Reading a helical surface on sigma-70 region 2: which swaps help a small binder?

The surface covered here belongs to region 2 of a bacterial sigma-70 factor, from the Eubacteriales. This region helps RNA polymerase recognize promoter DNA. The binder is a helical miniprotein of 71 residues that lies across several of the target's helices.

Target sequence: MQSVEEQQILQILCRDPQKGLTEILDRYGGTLQAVIRRILHDPRDVEECIADVLVQCWRKAQSLQTQRTSLKGWLIVTARNKAIDRYRQLKREPTDPLPEDFERIVKEWENPDRSEAEELMAELVEEMEPPDREIFIRRYYGLESGREIGLALHMEEHAVNVRLSRGRARLKQKFLQRFGKEKRP

Starting binder sequence: SDLRELFRALLSLPPSRLKVLLLYEVVMLAASPEDKREFFEAFKEAFEQSGGRDDPRLRYYYRRAKEEAAR

In silico complex, binder last:
Amino acid sequence: MQSVEEQQILQILCRDPQKGLTEILDRYGGTLQAVIRRILHDPRDVEECIADVLVQCWRKAQSLQTQRTSLKGWLIVTARNKAIDRYRQLKREPTDPLPEDFERIVKEWENPDRSEAEELMAELVEEMEPPDREIFIRRYYGLESGREIGLALHMEEHAVNVRLSRGRARLKQKFLQRFGKEKRP
Amino acid sequence: SDLRELFRALLSLPPSRLKVLLLYEVVMLAASPEDKREFFEAFKEAFEQSGGRDDPRLRYYYRRAKEEAAR
Repeated sequence: MQSVEEQQILQILCRDPQKGLTEILDRYGGTLQAVIRRILHDPRDVEECIADVLVQCWRKAQSLQTQRTSLKGWLIVTARNKAIDRYRQLKREPTDPLPEDFERIVKEWENPDRSEAEELMAELVEEMEPPDREIFIRRYYGLESGREIGLALHMEEHAVNVRLSRGRARLKQKFLQRFGKEKRP
Repeated sequence: SDLRELFRALLSLPPSRLKVLLLYEVVMLAASPEDKREFFEAFKEAFEQSGGRDDPRLRYYYRRAKEEAAR
């Protein structure tokens, strides 16, 4: 049931999106973070979900107002659904069975105490030669499949998957060398 | 409402990772090639102002927005 307060927020969002989006963040931002964090652990994933929810709220503002839909209820359901969709993308298997090392690397990247290690991995990816750099950025940060990457880069899916497999081995080798630098003679 | 109104509203936000992400959505929603290019230029400026070059997640969004604006 839409309250008078929610009606006012939606009217503001339609007329003055900056003020409306600010009001939504002030009133519901903590709730949205809490809902999303139950599903997604990386703060960057949470923020990216919130951005998506805010734009969808703006797109739906007129409809929500006209249909008198609960704004808070709609925001919670939408945030939960977006977080679930993102979670599923994060857990999506490659199109071909990839080495078990890939799964371990991804799991290590999700470790909350790994921010320094994550930064090193990102640096190593940026040092890769084309087309591997773009392939890895799309796979790891865009969650695109080998097929989607192949379509985007005009490459056969098999060739993308071969480069992913070989590039993971190279990245692992370089990562261990730099991350364990003090340990190596 | 009108996507251009949202775009103008987002331009007035201070630099932040959220501003970059919101402008990304506006680029992806734009209907005309002219709007896509205009919105991309604002996105690019926000990306640079927020230190996006040092954020690999934002680098991905930059490449996607650039691709979209080039269509």

The covered surface mixes several kinds of chemistry. One stretch of the target is acidic, with Asp45, Glu47, Glu48 and Asp52. Beside it lie the nonpolar Ala51, Leu54 and Val55, and then the broad aromatic face of Trp58. Further along the chain, Glu126, Glu134, Ile137, Arg138 and Tyr141 form a second patch. The binder's first helix sits near Trp58, Pro17 and Gln18, its second helix runs along the acidic and nonpolar stretch, and its fourth helix reaches from Asp45 and Glu48 to the second patch.

Every structure and every outcome below is computed, not measured. Whether any of these designs really binds is unknown. Each trial changes the best design so far, called the baseline.

1. Binder residue 9, on the first helix, is an alanine resting against the target's Pro17 and Gln18. What happens with the swap A9G, which removes its small side chain? Predicted binding is stronger, and the glycine version becomes the baseline. Yet Gly9 only grazes Gln18, and two hydrogen bonds disappear nearby: one from the binder's Ser12 to Gln18, the other from the backbone of the binder's Leu18 to Glu47. The contacts do not explain this gain.

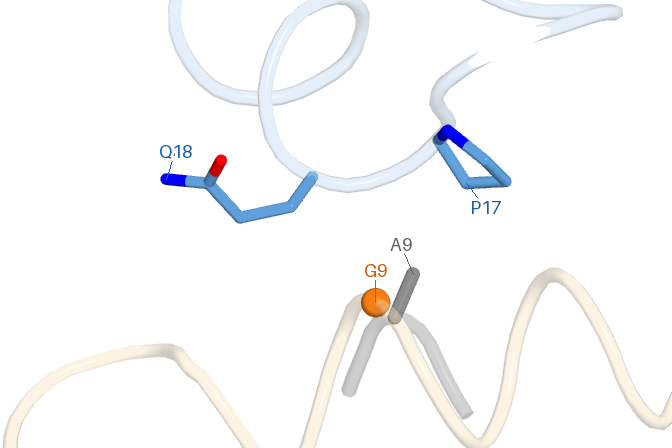
Close-up of the swap A9G with the target's Pro17 and Gln18, showing the old side chain in gray, the new one in orange and the target's residues in blue. Only one of the repeated predictions is pictured each time, with dashes for its possible hydrogen bonds; some don't hold up in repeat predictions, and the text doesn't count them.

2. Arg57, on the binder's fourth helix, forms salt bridges with the target's Asp42, Asp45 and Glu48 and lies against Arg44, although Arg44 and Arg86 bring like charge close by. Would another positive residue do, as in the swap R57K? The calculation disfavors it, and the baseline stays. Lys57 still touches Arg44 and Glu48, but its only salt bridge is with Asp45. Lysine keeps the charge, so the likely cost is the loss of the other two salt bridges.

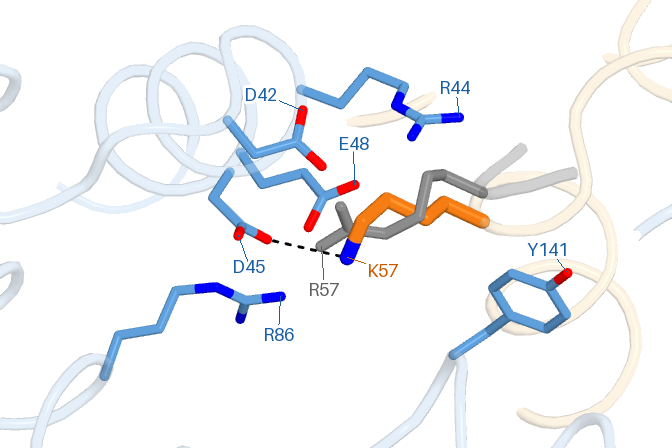
Close-up of the swap R57K with the target's Asp42, Arg44, Asp45, Glu48, Arg86 and Tyr141.

3. Can four swaps be absorbed at once: G9A, R17E, L18W and E67N? In the baseline, Gly9 grazes the target's Gln18. Arg17 lies against Arg44 and Glu47 and forms salt bridges with Glu47 and Glu48. Leu18 sits on Leu25 and Ala51, while Glu67 pairs with Arg138 despite the nearby Glu134. The modelled interaction gets much weaker, so none of the four is kept. The model finds no placement reliable enough to describe new contacts. Turning Arg17 negative beside two glutamates is a plausible cause, but this trial cannot separate it from the other three swaps.

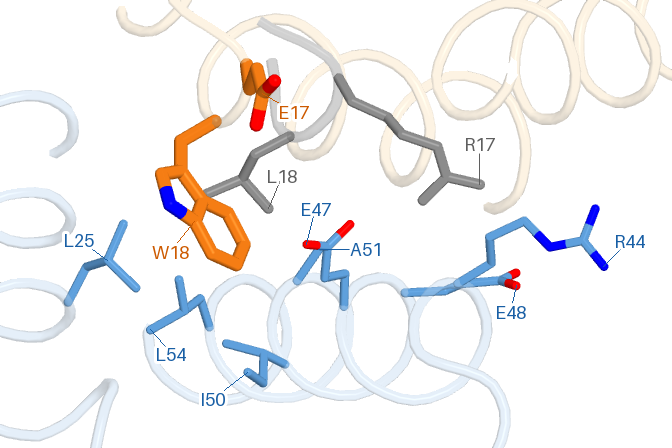
Close-up of the swaps L18W and R17E with the target's Leu25, Arg44, Glu47, Glu48, Ile50, Ala51 and Leu54.

4. Leu18, on the binder's second helix, nestles against the target's Leu25 and Ala51. Does the swap L18M, to a longer but still nonpolar side chain, change much? Predicted binding is essentially unchanged, and the baseline stays. Met18 keeps Ala51 and trades Leu25 for Ile50, while the binder's Pro56 loses its contact with Ala122. Both side chains are nonpolar and flexible, which probably lets one stand in for the other.

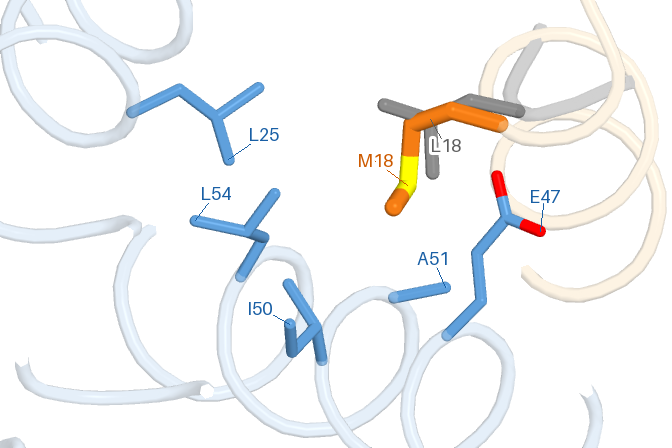
Close-up of the swap L18M with the target's Leu25, Glu47, Ile50, Ala51 and Leu54.

5. Arg17 of the binder lies against the target's Arg44 and Glu47 and forms salt bridges with Glu47 and Glu48. Is positive charge all that this position needs, so that the swap R17K would serve? The calculation strongly disfavors lysine, and Arg17 remains in the baseline. No dependable arrangement emerges, so there are no new contacts to compare. Since lysine is also positive, charge alone seems not to be enough here; arginine's larger charged group may matter.

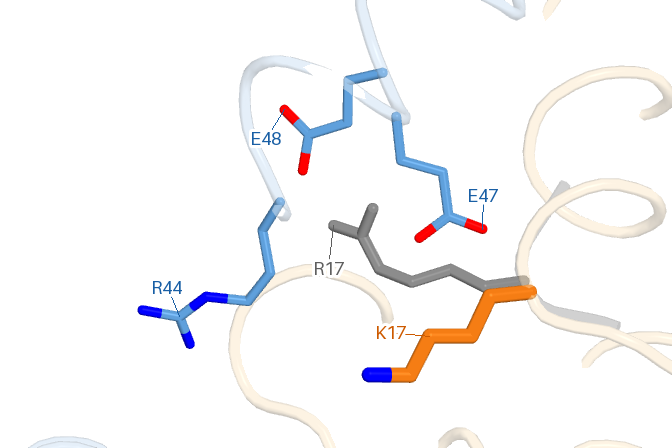
Close-up of the swap R17K with the target's Arg44, Glu47 and Glu48.

6. Glu25, on the binder's second helix, touches the target's Val55 but also brings its negative charge near Asp52. What does the swap E25F do, putting a large aromatic ring there? The result is about level with the baseline, which does not change. Phe25 reaches Ala51, Asp52 and Val55. Removing the like charge and adding nonpolar contact should help, but placing a greasy ring against the charged Asp52 may cancel the benefit.

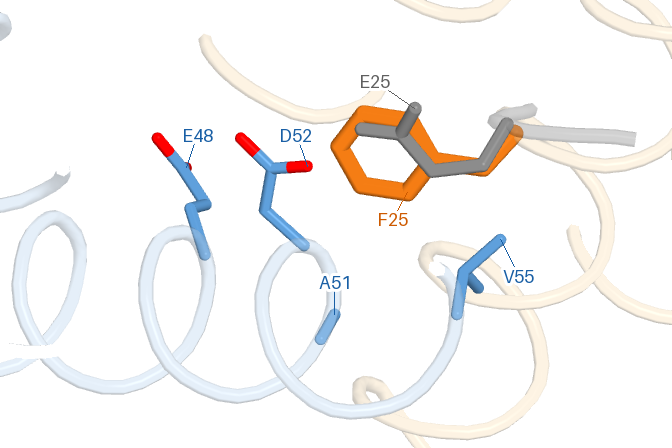
Close-up of the swap E25F with the target's Glu48, Ala51, Asp52 and Val55.

7. Return to Arg57 of the binder, with its salt bridges to the target's Asp42, Asp45 and Glu48. If the side chain stays polar but loses its charge, as in the swap R57Q, does the interface hold? Predicted binding is much weaker, and the baseline keeps its arginine. Gln57 still rests on Arg44 and makes a hydrogen bond to Asp45, but every salt bridge at this position is gone. Elsewhere, the binder's Leu21 loses Ala51, Pro56 loses Ala122 and Glu67 loses its salt bridge with Arg138. A neutral side chain probably cannot replace the charge pairing with this acidic patch.

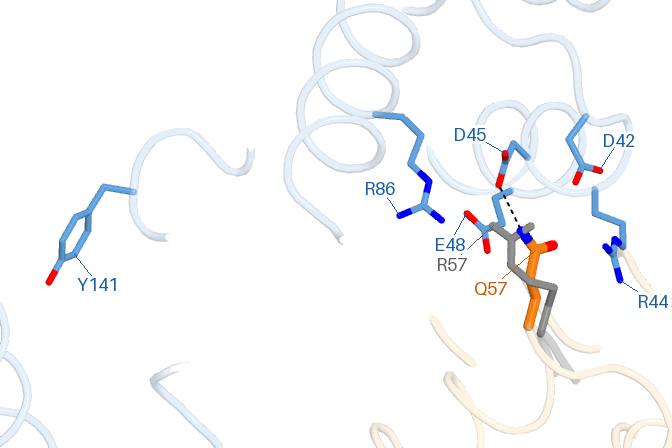
Close-up of the swap R57Q with the target's Asp42, Arg44, Asp45, Glu48, Arg86 and Tyr141.

8. What if R17E is made alone? The baseline Arg17 pairs with the target's Glu47 and Glu48 and also lies against Arg44. The modelled interaction gets much weaker, and the swap is dropped. Once again, no trustworthy set of contacts results. Repulsion between Glu17 and the two target glutamates is the likely reason, and this single swap shows that the change at position 17 is damaging by itself.

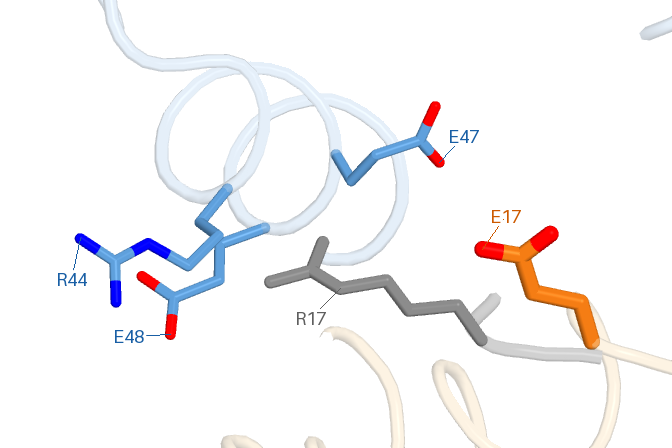
Close-up of the swap R17E with the target's Arg44, Glu47 and Glu48.

9. Arg63, on the binder's fourth helix, forms a salt bridge with the target's Glu134 and touches Ile137, but it also sits near the like-charged Arg133. How much does the interface depend on it when the swap R63N is made? Very little, by this calculation: predicted binding is about the same, and the baseline stands. Asn63 makes no lasting contact with the target, and the binder's Ser1 loses its touch on Trp58. Attraction to Glu134 and repulsion from Arg133 may largely offset each other, so losing both costs little.

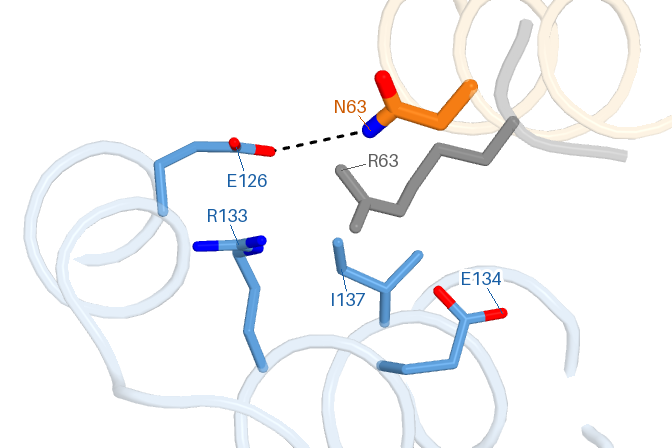
Close-up of the swap R63N with the target's Glu126, Arg133, Glu134 and Ile137.

10. Next come four swaps together: L3M, L18I, L22E and R57Q. In the baseline, Leu3 lies on the target's Trp58, Leu18 on Leu25 and Ala51, and Leu22 on Ala51 and Leu54, while Arg57 pairs with Asp42, Asp45 and Glu48. Does the combination survive? It is strongly disfavored, and the baseline is untouched. The model offers no reliable placement for the new side chains. Losing the charge at position 57 is already very costly alone, so it probably contributes; what the other three add cannot be told.

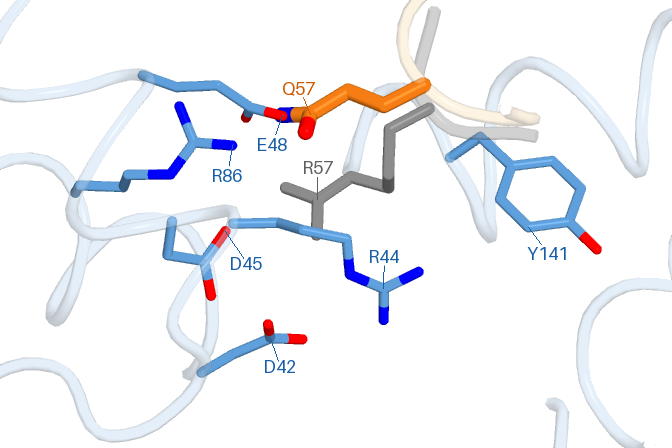
Close-up of the swap R57Q, with the variant laid onto the earlier design's pose, and the target's Asp42, Arg44, Asp45, Glu48, Arg86 and Tyr141.

11. Leu22, on the binder's second helix, sits on the target's Ala51 and Leu54. Isoleucine has the same number of atoms and is just as nonpolar, so is the swap L22I harmless? Predicted binding is weaker, and leucine stays in the baseline. Ile22 keeps Ala51 but touches Val55 instead of Leu54, even as the backbone of the binder's Leu18 gains a hydrogen bond to Glu47. Because size and polarity barely change, the difference in side-chain shape is the likely cause.

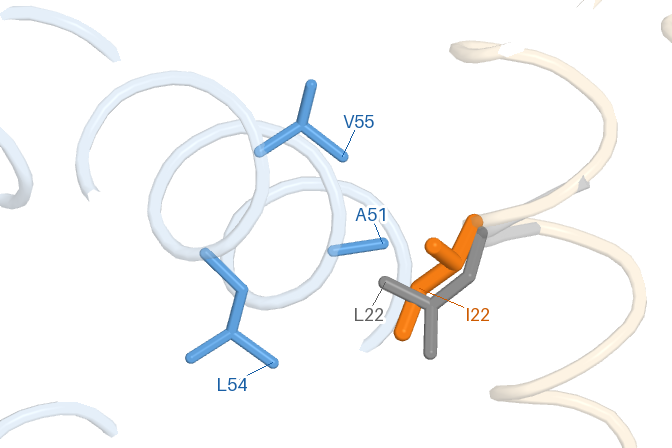
Close-up of the swap L22I, with the old binder laid onto the new pose, and the target's Ala51, Leu54 and Val55.

12. At the binder's first position, in a loop, a small polar serine touches the target's Trp58. What does the swap S1M, to a long nonpolar side chain, bring? The calculation favors it, and methionine joins glycine 9 in a new baseline. Met1 lies on Cys14, Trp58 and Gln62. A longer, nonpolar side chain can cover more of this surface, including the aromatic Trp58, which probably accounts for the gain.

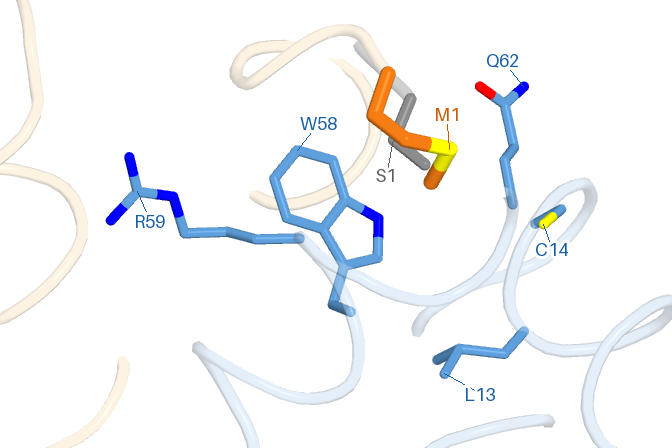
Close-up of the swap S1M with the target's Leu13, Cys14, Trp58, Arg59 and Gln62.

13. Can the new baseline take D2S, L22F, R57Y and Y60H together? Asp2 just brushes the target's Trp58, and Leu22 covers Ala51 and Leu54. Arg57 pairs with Asp42, Asp45 and Glu48. Tyr60 lies on Ile137, Arg138, Tyr141 and Gly142, with a hydrogen bond to Glu144. The modelled interaction becomes far weaker, and all four are rejected. No new contacts can be assigned with confidence. Removing the positive charge at position 57 is again a likely contributor, but the shares of the other swaps stay unknown.

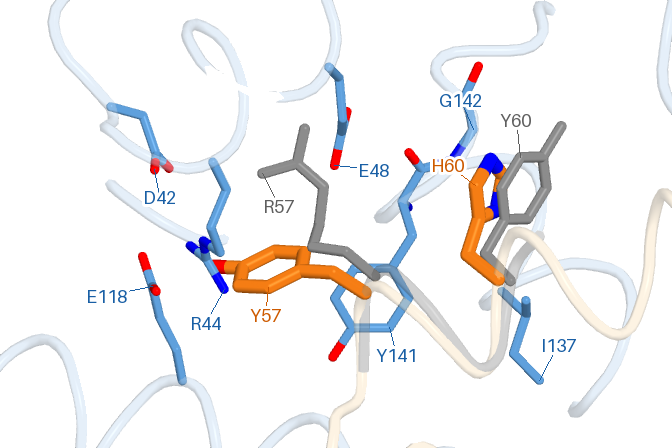
Close-up of the swaps R57Y and Y60H, with the variant laid onto the earlier design's pose, and the target's Asp42, Arg44, Glu48, Glu118, Ile137, Tyr141 and Gly142.

14. Leu21, on the binder's second helix, rests against the target's Glu47 and Glu48. Is there room for a bigger aromatic residue, as in the swap L21Y? Predicted binding drops sharply, so leucine remains in the baseline. Tyr21 touches the same two glutamates, but the binder's Arg17 loses its salt bridge with Glu48. The bulkier ring may crowd the neighboring charge pairing.

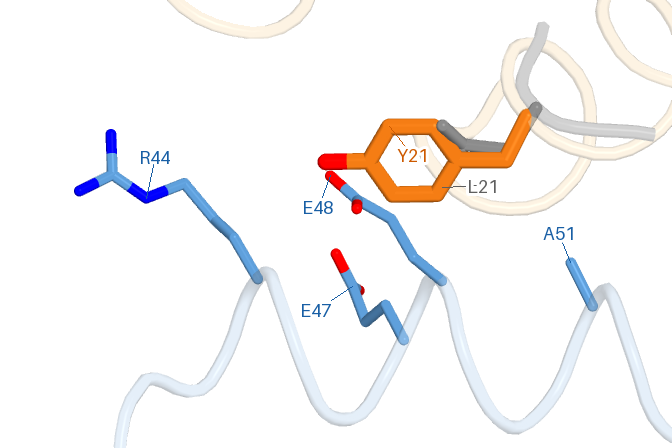
Close-up of the swap L21Y with the target's Arg44, Glu47, Glu48 and Ala51.

15. If the side chain at position 21 becomes smaller instead, does the swap L21V fare any differently? Leu21 still starts from its contacts with the target's Glu47 and Glu48. This swap, too, is strongly disfavored, and the baseline does not move. Val21 touches Glu48 and Ala51 but no longer Glu47. A shorter side chain probably fills the space less well, which suggests that leucine's size suits this spot.

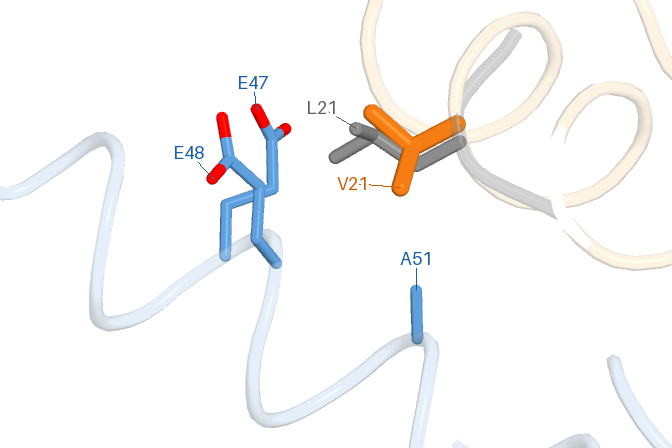
Close-up of the swap L21V with the target's Glu47, Glu48 and Ala51.

16. What comes of D2K, E5D, E25N and D54K in one trial? Asp2 brushes the target's Trp58, and Glu5 brushes Pro17. Glu25 touches Val55 with its charge near Asp52, and Asp54, in a loop, has no lasting contact. Together the four give stronger predicted binding, and all are carried forward. Asn25 makes a hydrogen bond to Asp52 and still touches Val55. Lys2 and Asp5 keep their light touches, Lys54 grazes Glu119, and the binder's Met1 adds Ala61. Replacing a like charge with a neutral hydrogen-bonding group at position 25 may help, but the gain belongs to the set and cannot be divided.

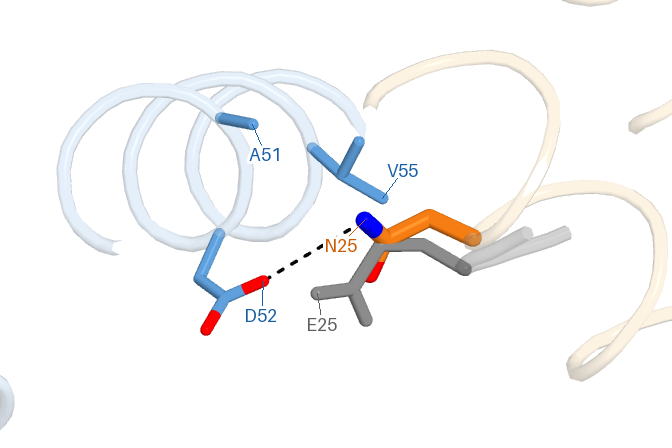
Close-up of the swap E25N with the target's Ala51, Asp52 and Val55.

The last baseline is the best design overall. It carries A9G, S1M, D2K, E5D, E25N and D54K, and its predicted binding is much stronger than that of the starting design.

Final binder sequence: MKLRDLFRGLLSLPPSRLKVLLLYNVVMLAASPEDKREFFEAFKEAFEQSGGRKDPRLRYYYRRAKEEAAR

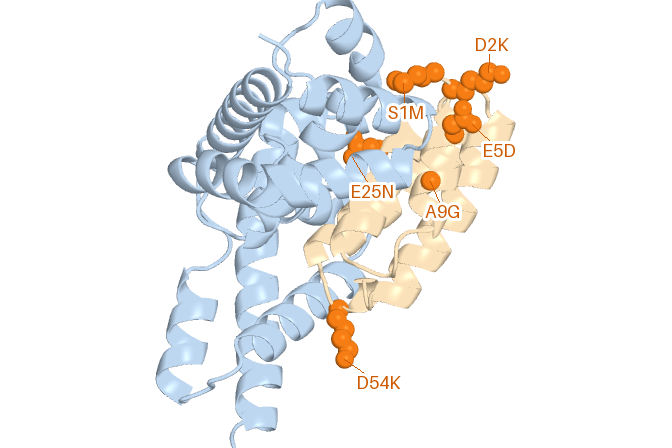
The whole final complex, with the target in pale blue, the binder in pale orange and the side chains that differ from the start as orange spheres.

What, then, does this target want from a binder? Above all, the predictions favor arginine at positions 17 and 57, facing the target's acidic Asp45, Glu47 and Glu48. Lysine is worse at 57 and far worse at 17, so positive charge helps but is not the whole requirement. Neutral or negative replacements there are best avoided.

Between these charges, the second helix needs nonpolar side chains of the right size and shape. Leucine is favored at 21 over both tyrosine and valine, and at 22 over isoleucine. Position 18 is more forgiving, since methionine does as well as leucine. Near Trp58, a long nonpolar residue at position 1 is favored over serine. Leu3 and Leu6 also lie on that tryptophan, but neither is tested alone.

Some positions leave more freedom. Asparagine replaces Arg63 with little predicted change, and phenylalanine matches glutamate at 25. Asparagine at 25 appears in a successful set, so its own worth is unproven. Glycine is favored over alanine at 9, for reasons the contacts do not show. Tyr60 makes many contacts in the second patch, but its only replacement comes in a group, so keeping it is a cautious choice, not a demonstrated need.